Interviewer: What surface of the target does this binder cover?

Designer: A largely hydrophobic helix face bordered by charged residues, plus a neighboring strand and loops. The target is a polymerase nucleotidyl transferase domain-containing protein from Bacteroidota.

Interviewer: The target sequence is: MLDREQILNYLSANKAYFTSKYYVDKIGITGSFSRGDYTKNSDIDIVVFFNKEAKNNRIFRLYINLQEELEKHFHRNIDIIVNGKVLPAFQDKVLKETQYV

The starting minibinder, 92 residues long, is: MSPLEEFLDYLMDIADEIFETVVEEGGELSPERLARFLRQLYIVLDKLYFILEKAEEEGDEELYKEVRFIIRVVKKLIREVEELLEEREAAQ

Predicted structure:
Amino acid sequence: MLDREQILNYLSANKAYFTSKYYVDKIGITGSFSRGDYTKNSDIDIVVFFNKEAKNNRIFRLYINLQEELEKHFHRNIDIIVNGKVLPAFQDKVLKETQYV
Amino acid sequence: MSPLEEFLDYLMDIADEIFETVVEEGGELSPERLARFLRQLYIVLDKLYFILEKAEEEGDEELYKEVRFIIRVVKKLIREVEELLEEREAAQ
């Protein structure tokens, strides 16, 4: 079964690639995989901060392509949360749970 | 580039502008601007379904899979803008 450490190791090993190809500043996991209460069918919740150069490069297309690449790699649905776009009531939980690489 | 692919590109440019604005301004966006974005995104979504149908009719499997994936992500963006609008209205 896919686990938290496998996801973190992959993201960490490819951090420079994500920066170069997708203009990623920070990337990490949150949600059930960060908490440890995931199942075989859990979505992988990823937090991404894009760097300043991203807005000259069609950010929505970068976002879509990154999600698709990660889904192909992990064979799981990926939910990318961008730049901490989370409701105020939910934001503290996401920040507490996020583990960046 | 096919006419369907050109139409998809056009729709994606609209989505790019909205997404960039949401990422940059977020909670500072007025309810009126958020409502306008939602209307635009629902139009985009409707036209994406049109492209999906045409790709299937033409047997263009690559375009079909691409548009199906894009539809999933656009639906997620719509939900996020709806949540922002609800947040702004709740803060009154």
């Amino acid at each position: 079964m896919l686990d938290r450490e496998q996801i973190l190791n992959y993201l960490s090993a490819n951090k420079a690639y994500f920066t170069s190809k997708y203009y990623v500043d920070k990337i990490g996991i949150t949600g059930s995989f960060s908490r440890g209460d995931y199942t075989k069918n859990s979505d992988i919740d990823i937090v991404v901060f894009f760097n300043k150069e991203a807005k000259n490069n069609r950010i929505f297309r970068l976002y879509i392509n990154l999600q698709e690449e990660l889904e192909k790699h992990f064979h799981r649905n990926i939910d990318i949360i961008v730049n901490g776009k989370v409701l105020p009531a939910f934001q503290d939980k996401v920040l507490k749970e996020t583990q960046y690489v | 580039m096919s006419p369907l692919e050109e139409f998809l590109d056009y729709l994606m440019d609209i989505a790019d502008e909205i997404f960039e604005t949401v990422v940059e301004e977020g909670g500072e966006l007025s309810p009126e601007r958020l409502a306008r974005f939602l209307r635009q995104l629902y139009i985009v979504l409707d036209k994406l379904y049109f492209i999906l149908e045409k790709a299937e009719e033409e047997g263009d499997e690559e375009l079909y899979k691409e548009v199906r994936f894009i539809i999933r992500v656009v639906k997620k963006l719509i939900r996020e803008v709806e949540e922002l609008l609800e947040e702004r209205e709740a803060a009154q």

How do they meet?

Designer: Binder helices 1 and 3 surround target Phe60 with nonpolar side chains, while aspartates on helix 1 pair with target Arg58 and Arg61. All these structures are computed models, and the binding outcomes are predictions, not measurements.

Interviewer: Does changing binder Phe19 to Tyr and Glu83 to Gln make a stronger or weaker binder?

Designer: Far weaker, by prediction. Tyr19, on helix 1, still meets target Ile59, Phe60, Tyr63 and Val82, and Gln83, on helix 3, settles against target Leu87. The hydroxyl may suit its greasy surroundings poorly, but this pair cannot assign blame.

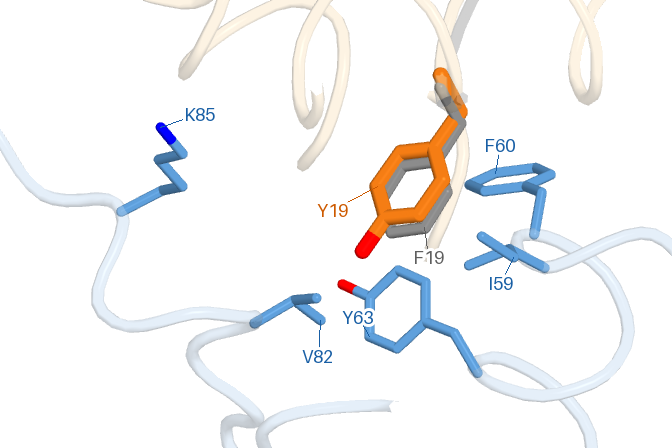
Phe19 to Tyr, with the old side chain gray, the new one orange, and target Ile59, Phe60, Tyr63, Val82 and Lys85 blue. The close-ups each come from a single predicted structure, whose polar contacts are dashed; the text follows the consensus of the predictions, so the two can differ.

Interviewer: Is Ala15 to Gln a gain-of-binding variant?

Designer: No, it loses much of the predicted binding. Ala15, on helix 1, lies against target Phe60, and with glutamine the binder cannot be placed reliably. There is probably no room for a long polar side chain.

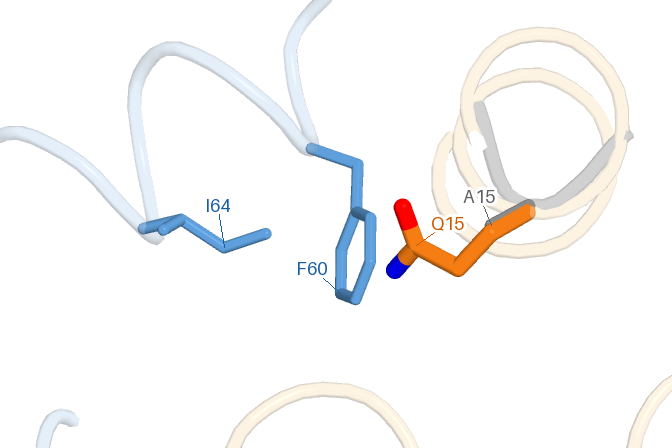
Ala15 to Gln, overlaid on the earlier pose, with target Phe60 and Ile64.

Interviewer: Does Arg72 to Tyr with Glu83 to Leu weaken or strengthen the grip?

Designer: Neither, the modelled grip is essentially unchanged. On helix 3, Tyr72 trades a salt bridge to target Glu71 for packing there and hydrogen bonds to Glu71 and Asn77, while Leu83 only grazes target Leu87. Binder Lys76 loses two hydrogen bonds, so gains and losses may cancel.

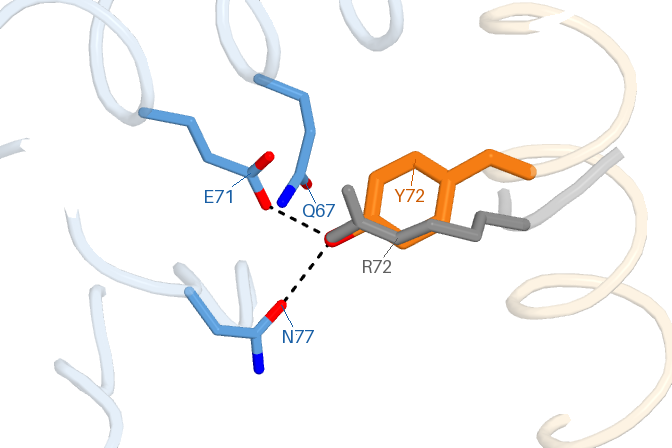
Arg72 to Tyr, with target Gln67, Glu71 and Asn77.

Interviewer: Would Glu80 to Met mature affinity?

Designer: No, predicted affinity stays flat. Either side chain at this helix 3 position merely brushes target Tyr63, so methionine seems to find little surface to bury.

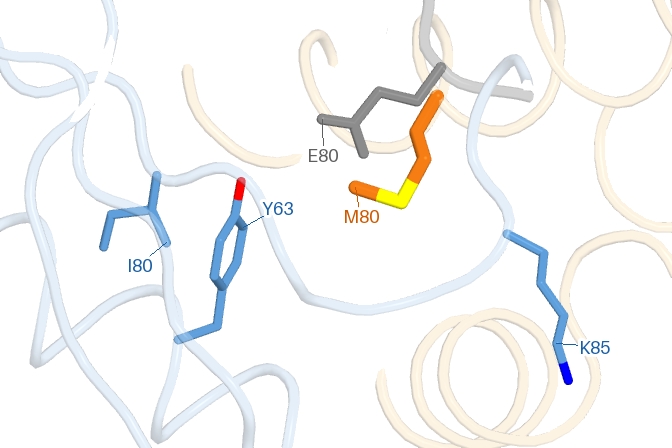
Glu80 to Met, with target Tyr63, Ile80 and Lys85.

Interviewer: Would Glu83 to Asp make binding worse or better?

Designer: Neither, in the model. The shorter acid keeps the charge and makes fuller contact with target Leu87, but a carboxylate presumably gains little against leucine.

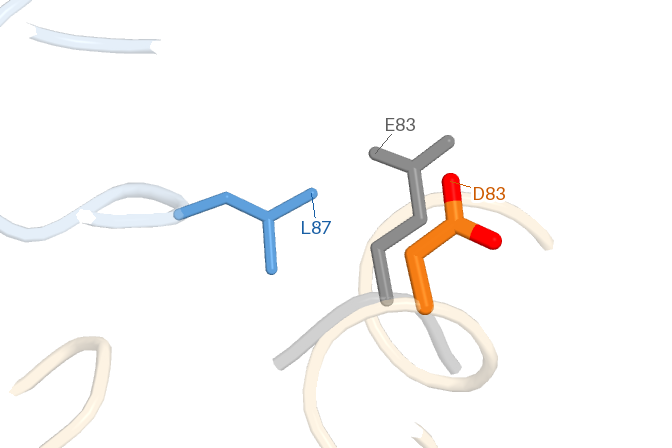
Glu83 to Asp, beside target Leu87.

Interviewer: Is binding enhanced by Glu83 to Leu alone?

Designer: No, predicted binding is essentially unaltered. Leucine rests against target Leu87, which glutamate only skims. Even a hydrophobic match brings no benefit, suggesting a peripheral position.

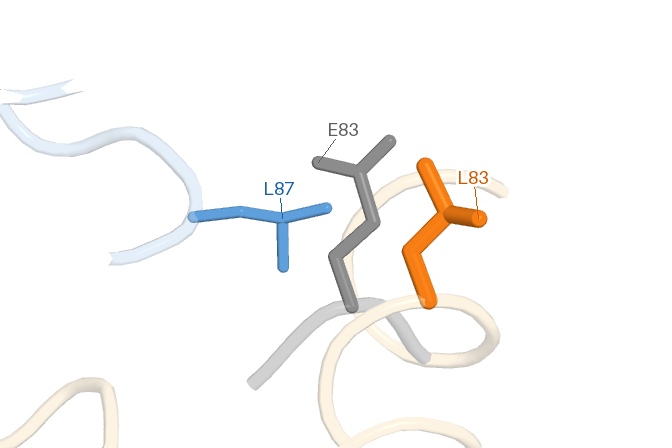
Glu83 to Leu, beside target Leu87.

Interviewer: Is the Phe69 to Val variant stronger or weaker?

Designer: It is predicted to be much weaker. From helix 3, the ring spans target Ile64, Gln67, Glu68 and Glu71, whereas valine reaches only Glu68. Hydrogen bonds from binder Asp16 to target Arg61 and binder Lys76 to target Tyr63 also go, so the broad ring may help seat the whole binder.

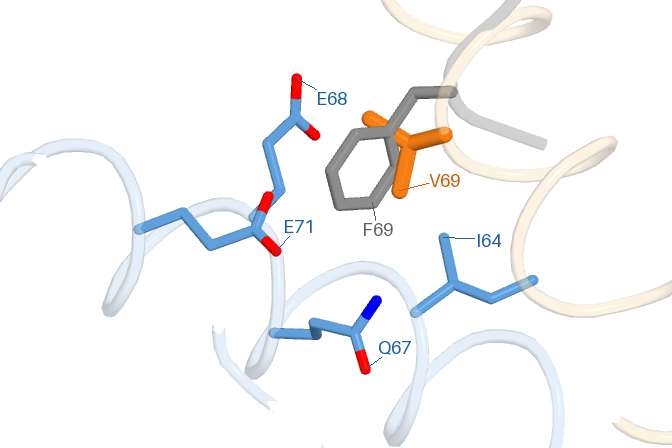
Phe69 to Val, with target Ile64, Gln67, Glu68 and Glu71.

Interviewer: Does Phe19 to Leu count as a gain of binding?

Designer: No, it loses binding in the model. Leucine keeps target Ile59, Phe60 and Tyr63, but both it and binder Val23 lose target Val82. It is suitably nonpolar, yet probably fills the space less well.

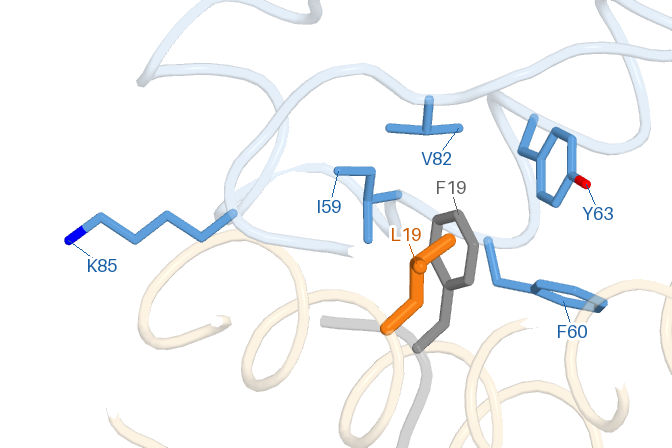
Phe19 to Leu, with target Ile59, Phe60, Tyr63 and Val82.

Interviewer: What does Asp13 to Asn with Glu80 to Arg do to the grip?

Designer: It weakens the predicted grip. On helix 1, Asp13's salt bridges to target Arg58 and Arg61 give way to a hydrogen bond with Arg61. Arg80 brings positive charge near target Lys85, though they hardly meet. Lost attraction or added repulsion could each be responsible.

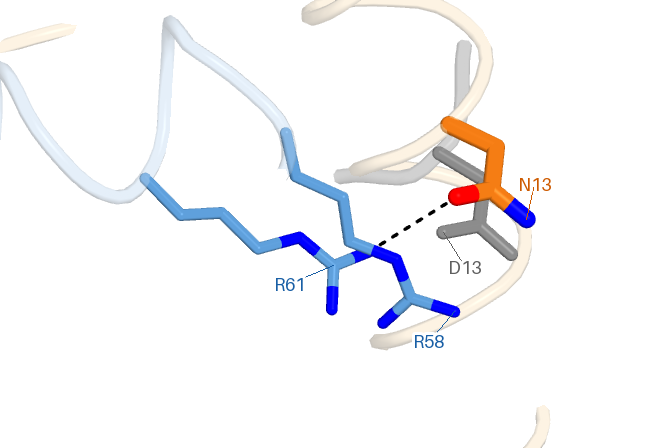
Asp13 to Asn, with target Arg58 and Arg61.

Interviewer: Is Phe19 to Tyr alone an affinity-maturing substitution?

Designer: No, it sharply erodes computed affinity, so the hydroxyl suffices to do harm. The ring keeps its neighbors, but binder Asp16 loses its bond to the target's Arg61 backbone, and binder Val23 leaves target Val82. I infer that accommodating a polar group disturbs the fit.

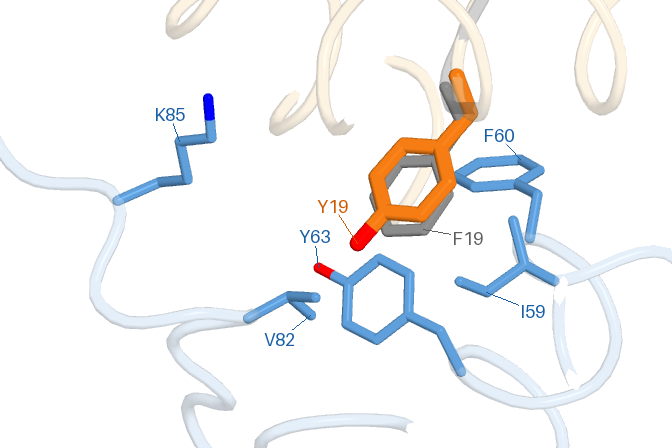
Phe19 to Tyr, with target Ile59, Phe60, Tyr63 and Val82.

Interviewer: Hypothetically, would Val23 to Ile bind worse or better?

Designer: Better, the prediction says. On helix 1, valine touches target Val82 and Asn83, while isoleucine touches Val82 and Ile59. The extra carbon appears to link two hydrophobic side chains. This becomes the best design so far, and Ile23 is carried forward.

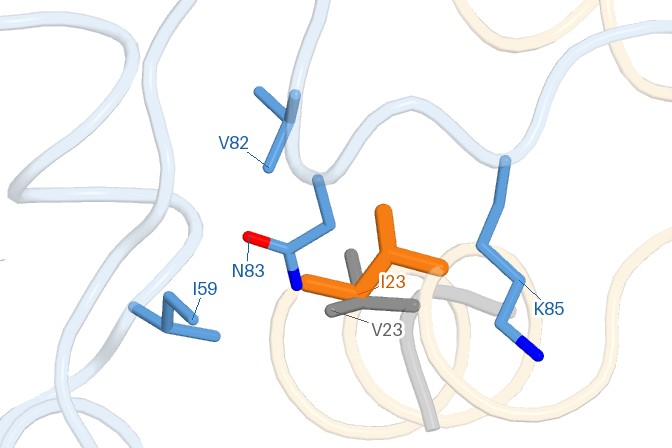
Val23 to Ile, with target Ile59, Val82, Asn83 and Lys85.

Interviewer: On that design, does Val74 to Thr enhance binding?

Designer: No, modelled binding is about the same, so it is not kept. Val74, on helix 3, contacts target Phe60, and the similarly shaped but more polar threonine scarcely does. That contact seems dispensable.

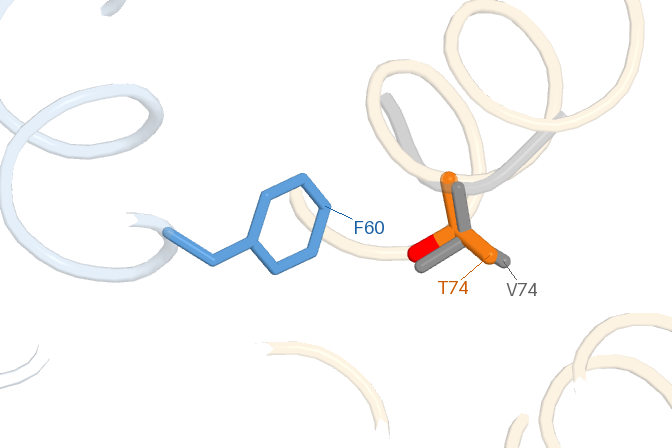
Val74 to Thr, beside target Phe60.

Interviewer: Is Phe19 to Gln stronger or weaker than the best design so far?

Designer: Far weaker in prediction, with no dependable bound arrangement. A flexible amide probably cannot replace the ring's packing among target Ile59, Phe60, Tyr63 and Val82.

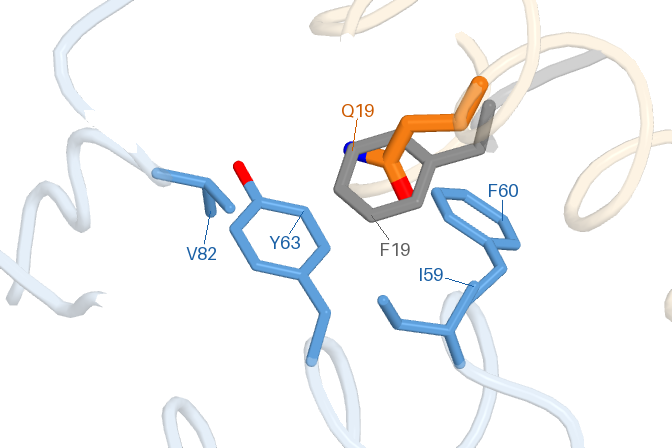
Phe19 to Gln, overlaid on the earlier pose, with target Ile59, Phe60, Tyr63 and Val82.

Interviewer: Should Ile70 to Leu be considered a gain of binding?

Designer: No, it is expected to lose binding. Both isomers touch target Ile64 from helix 3, but with leucine, binder Met12 and Asp16 lose contacts with target Arg61, and binder Phe69 loses target Glu71. Moving the side chain's branch may shift how the helices sit.

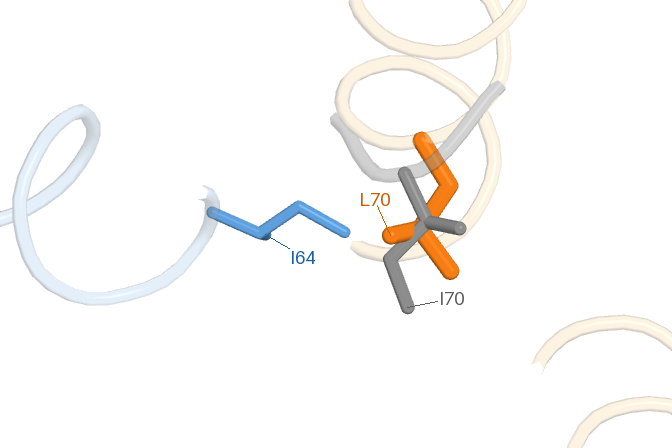
Ile70 to Leu, beside target Ile64.

Interviewer: Does Asp16 to Val weaken or strengthen the grip?

Designer: It greatly weakens the predicted grip, and the model finds no convincing placement. Asp16, on helix 1, hydrogen-bonds to the backbone of target Ile59, Phe60 and Arg61, apparently capping the start of that helix. Valine's side chain cannot accept such bonds.

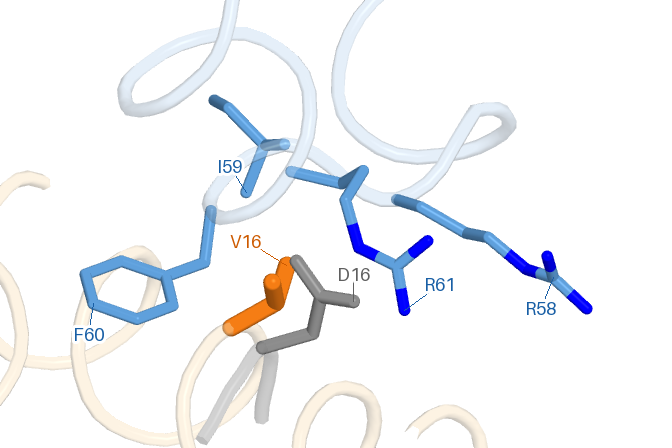
Asp16 to Val, overlaid on the earlier pose, with target Arg58, Ile59, Phe60 and Arg61.

Interviewer: Would Glu20 to Ala with Val74 to Thr mature affinity?

Designer: Yes, predicted affinity improves, and both are carried forward. Glu20, on helix 1, lies against target Lys55, whereas alanine only skims Lys55 and Ile59. Thr74 again eases off target Phe60. Since Thr74 alone is neutral, Ala20 is the likely contributor, by itself or in combination, though the contacts do not explain why.

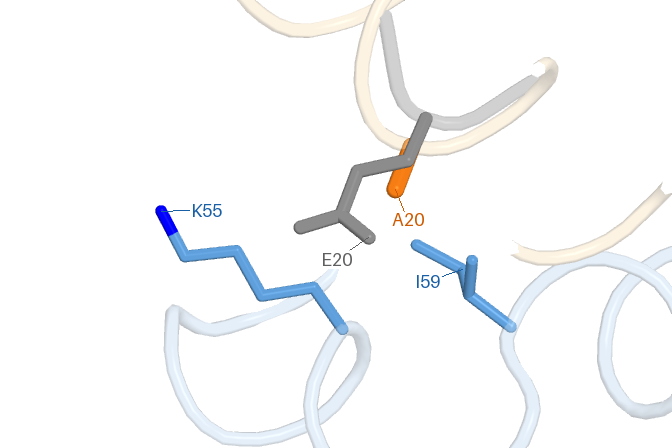
Glu20 to Ala, with target Lys55 and Ile59.

Interviewer: Is binding enhanced by Met12 to Leu with Arg72 to Lys?

Designer: No, it is essentially unaltered in the model, and neither is kept. Leu12, on helix 1, preserves the packing against target Phe60 and Arg61. Lys72 keeps the salt bridge to target Glu71 and adds a hydrogen bond to Asn77. Similar chemistry seems to do a similar job.

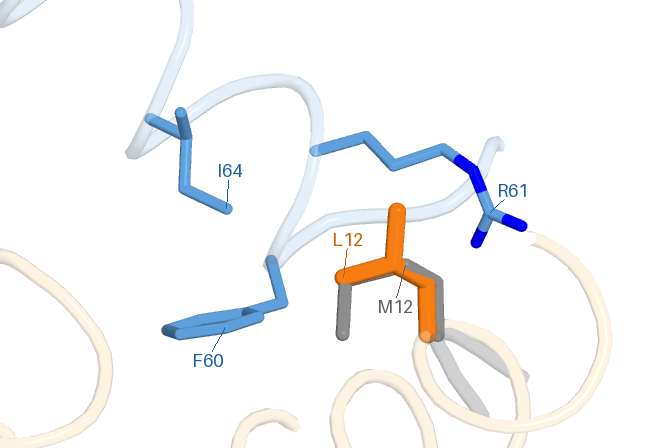
Met12 to Leu, with target Phe60, Arg61 and Ile64.

Interviewer: Which design is best overall?

Designer: The one with Glu20 to Ala, Val23 to Ile and Val74 to Thr, which is predicted to bind better than the start. Its sequence is: MSPLEEFLDYLMDIADEIFATVIEEGGELSPERLARFLRQLYIVLDKLYFILEKAEEEGDEELYKEVRFIIRVTKKLIREVEELLEEREAAQ

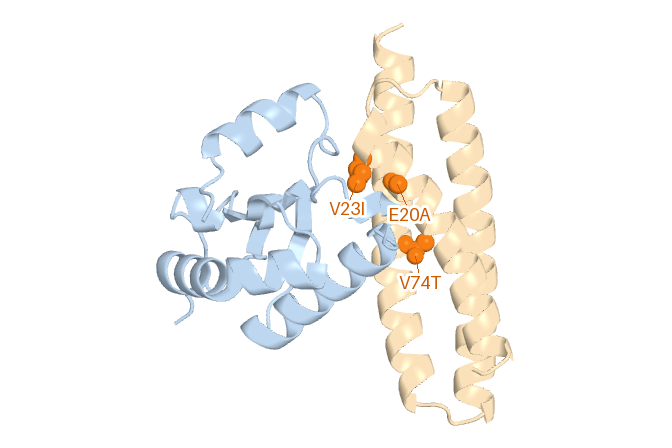
The final complex, with the target pale blue, the binder pale orange and the substituted side chains as orange spheres.

Interviewer: So what does this target want from a binder?

Designer: On binder helix 1, the predictions favor a small Ala15 against target Phe60, Asp16 to bond with the target backbone, and Phe19 and Ile23 over the hydrophobic patch around target Ile59. Alanine probably helps at position 20, and an acid at 13 may be worth keeping near the target's arginines. On helix 3, they favor the broad Phe69 and the beta-branched Ile70 against target Ile64.

Binder positions 12, 72, 74 and 83 tolerate some variation, and 80 accepts methionine. The predictions argue against a long polar residue at 15, a nonpolar replacement at 16, a smaller or more polar side chain at 19, shrinking 69, or moving the branch at 70.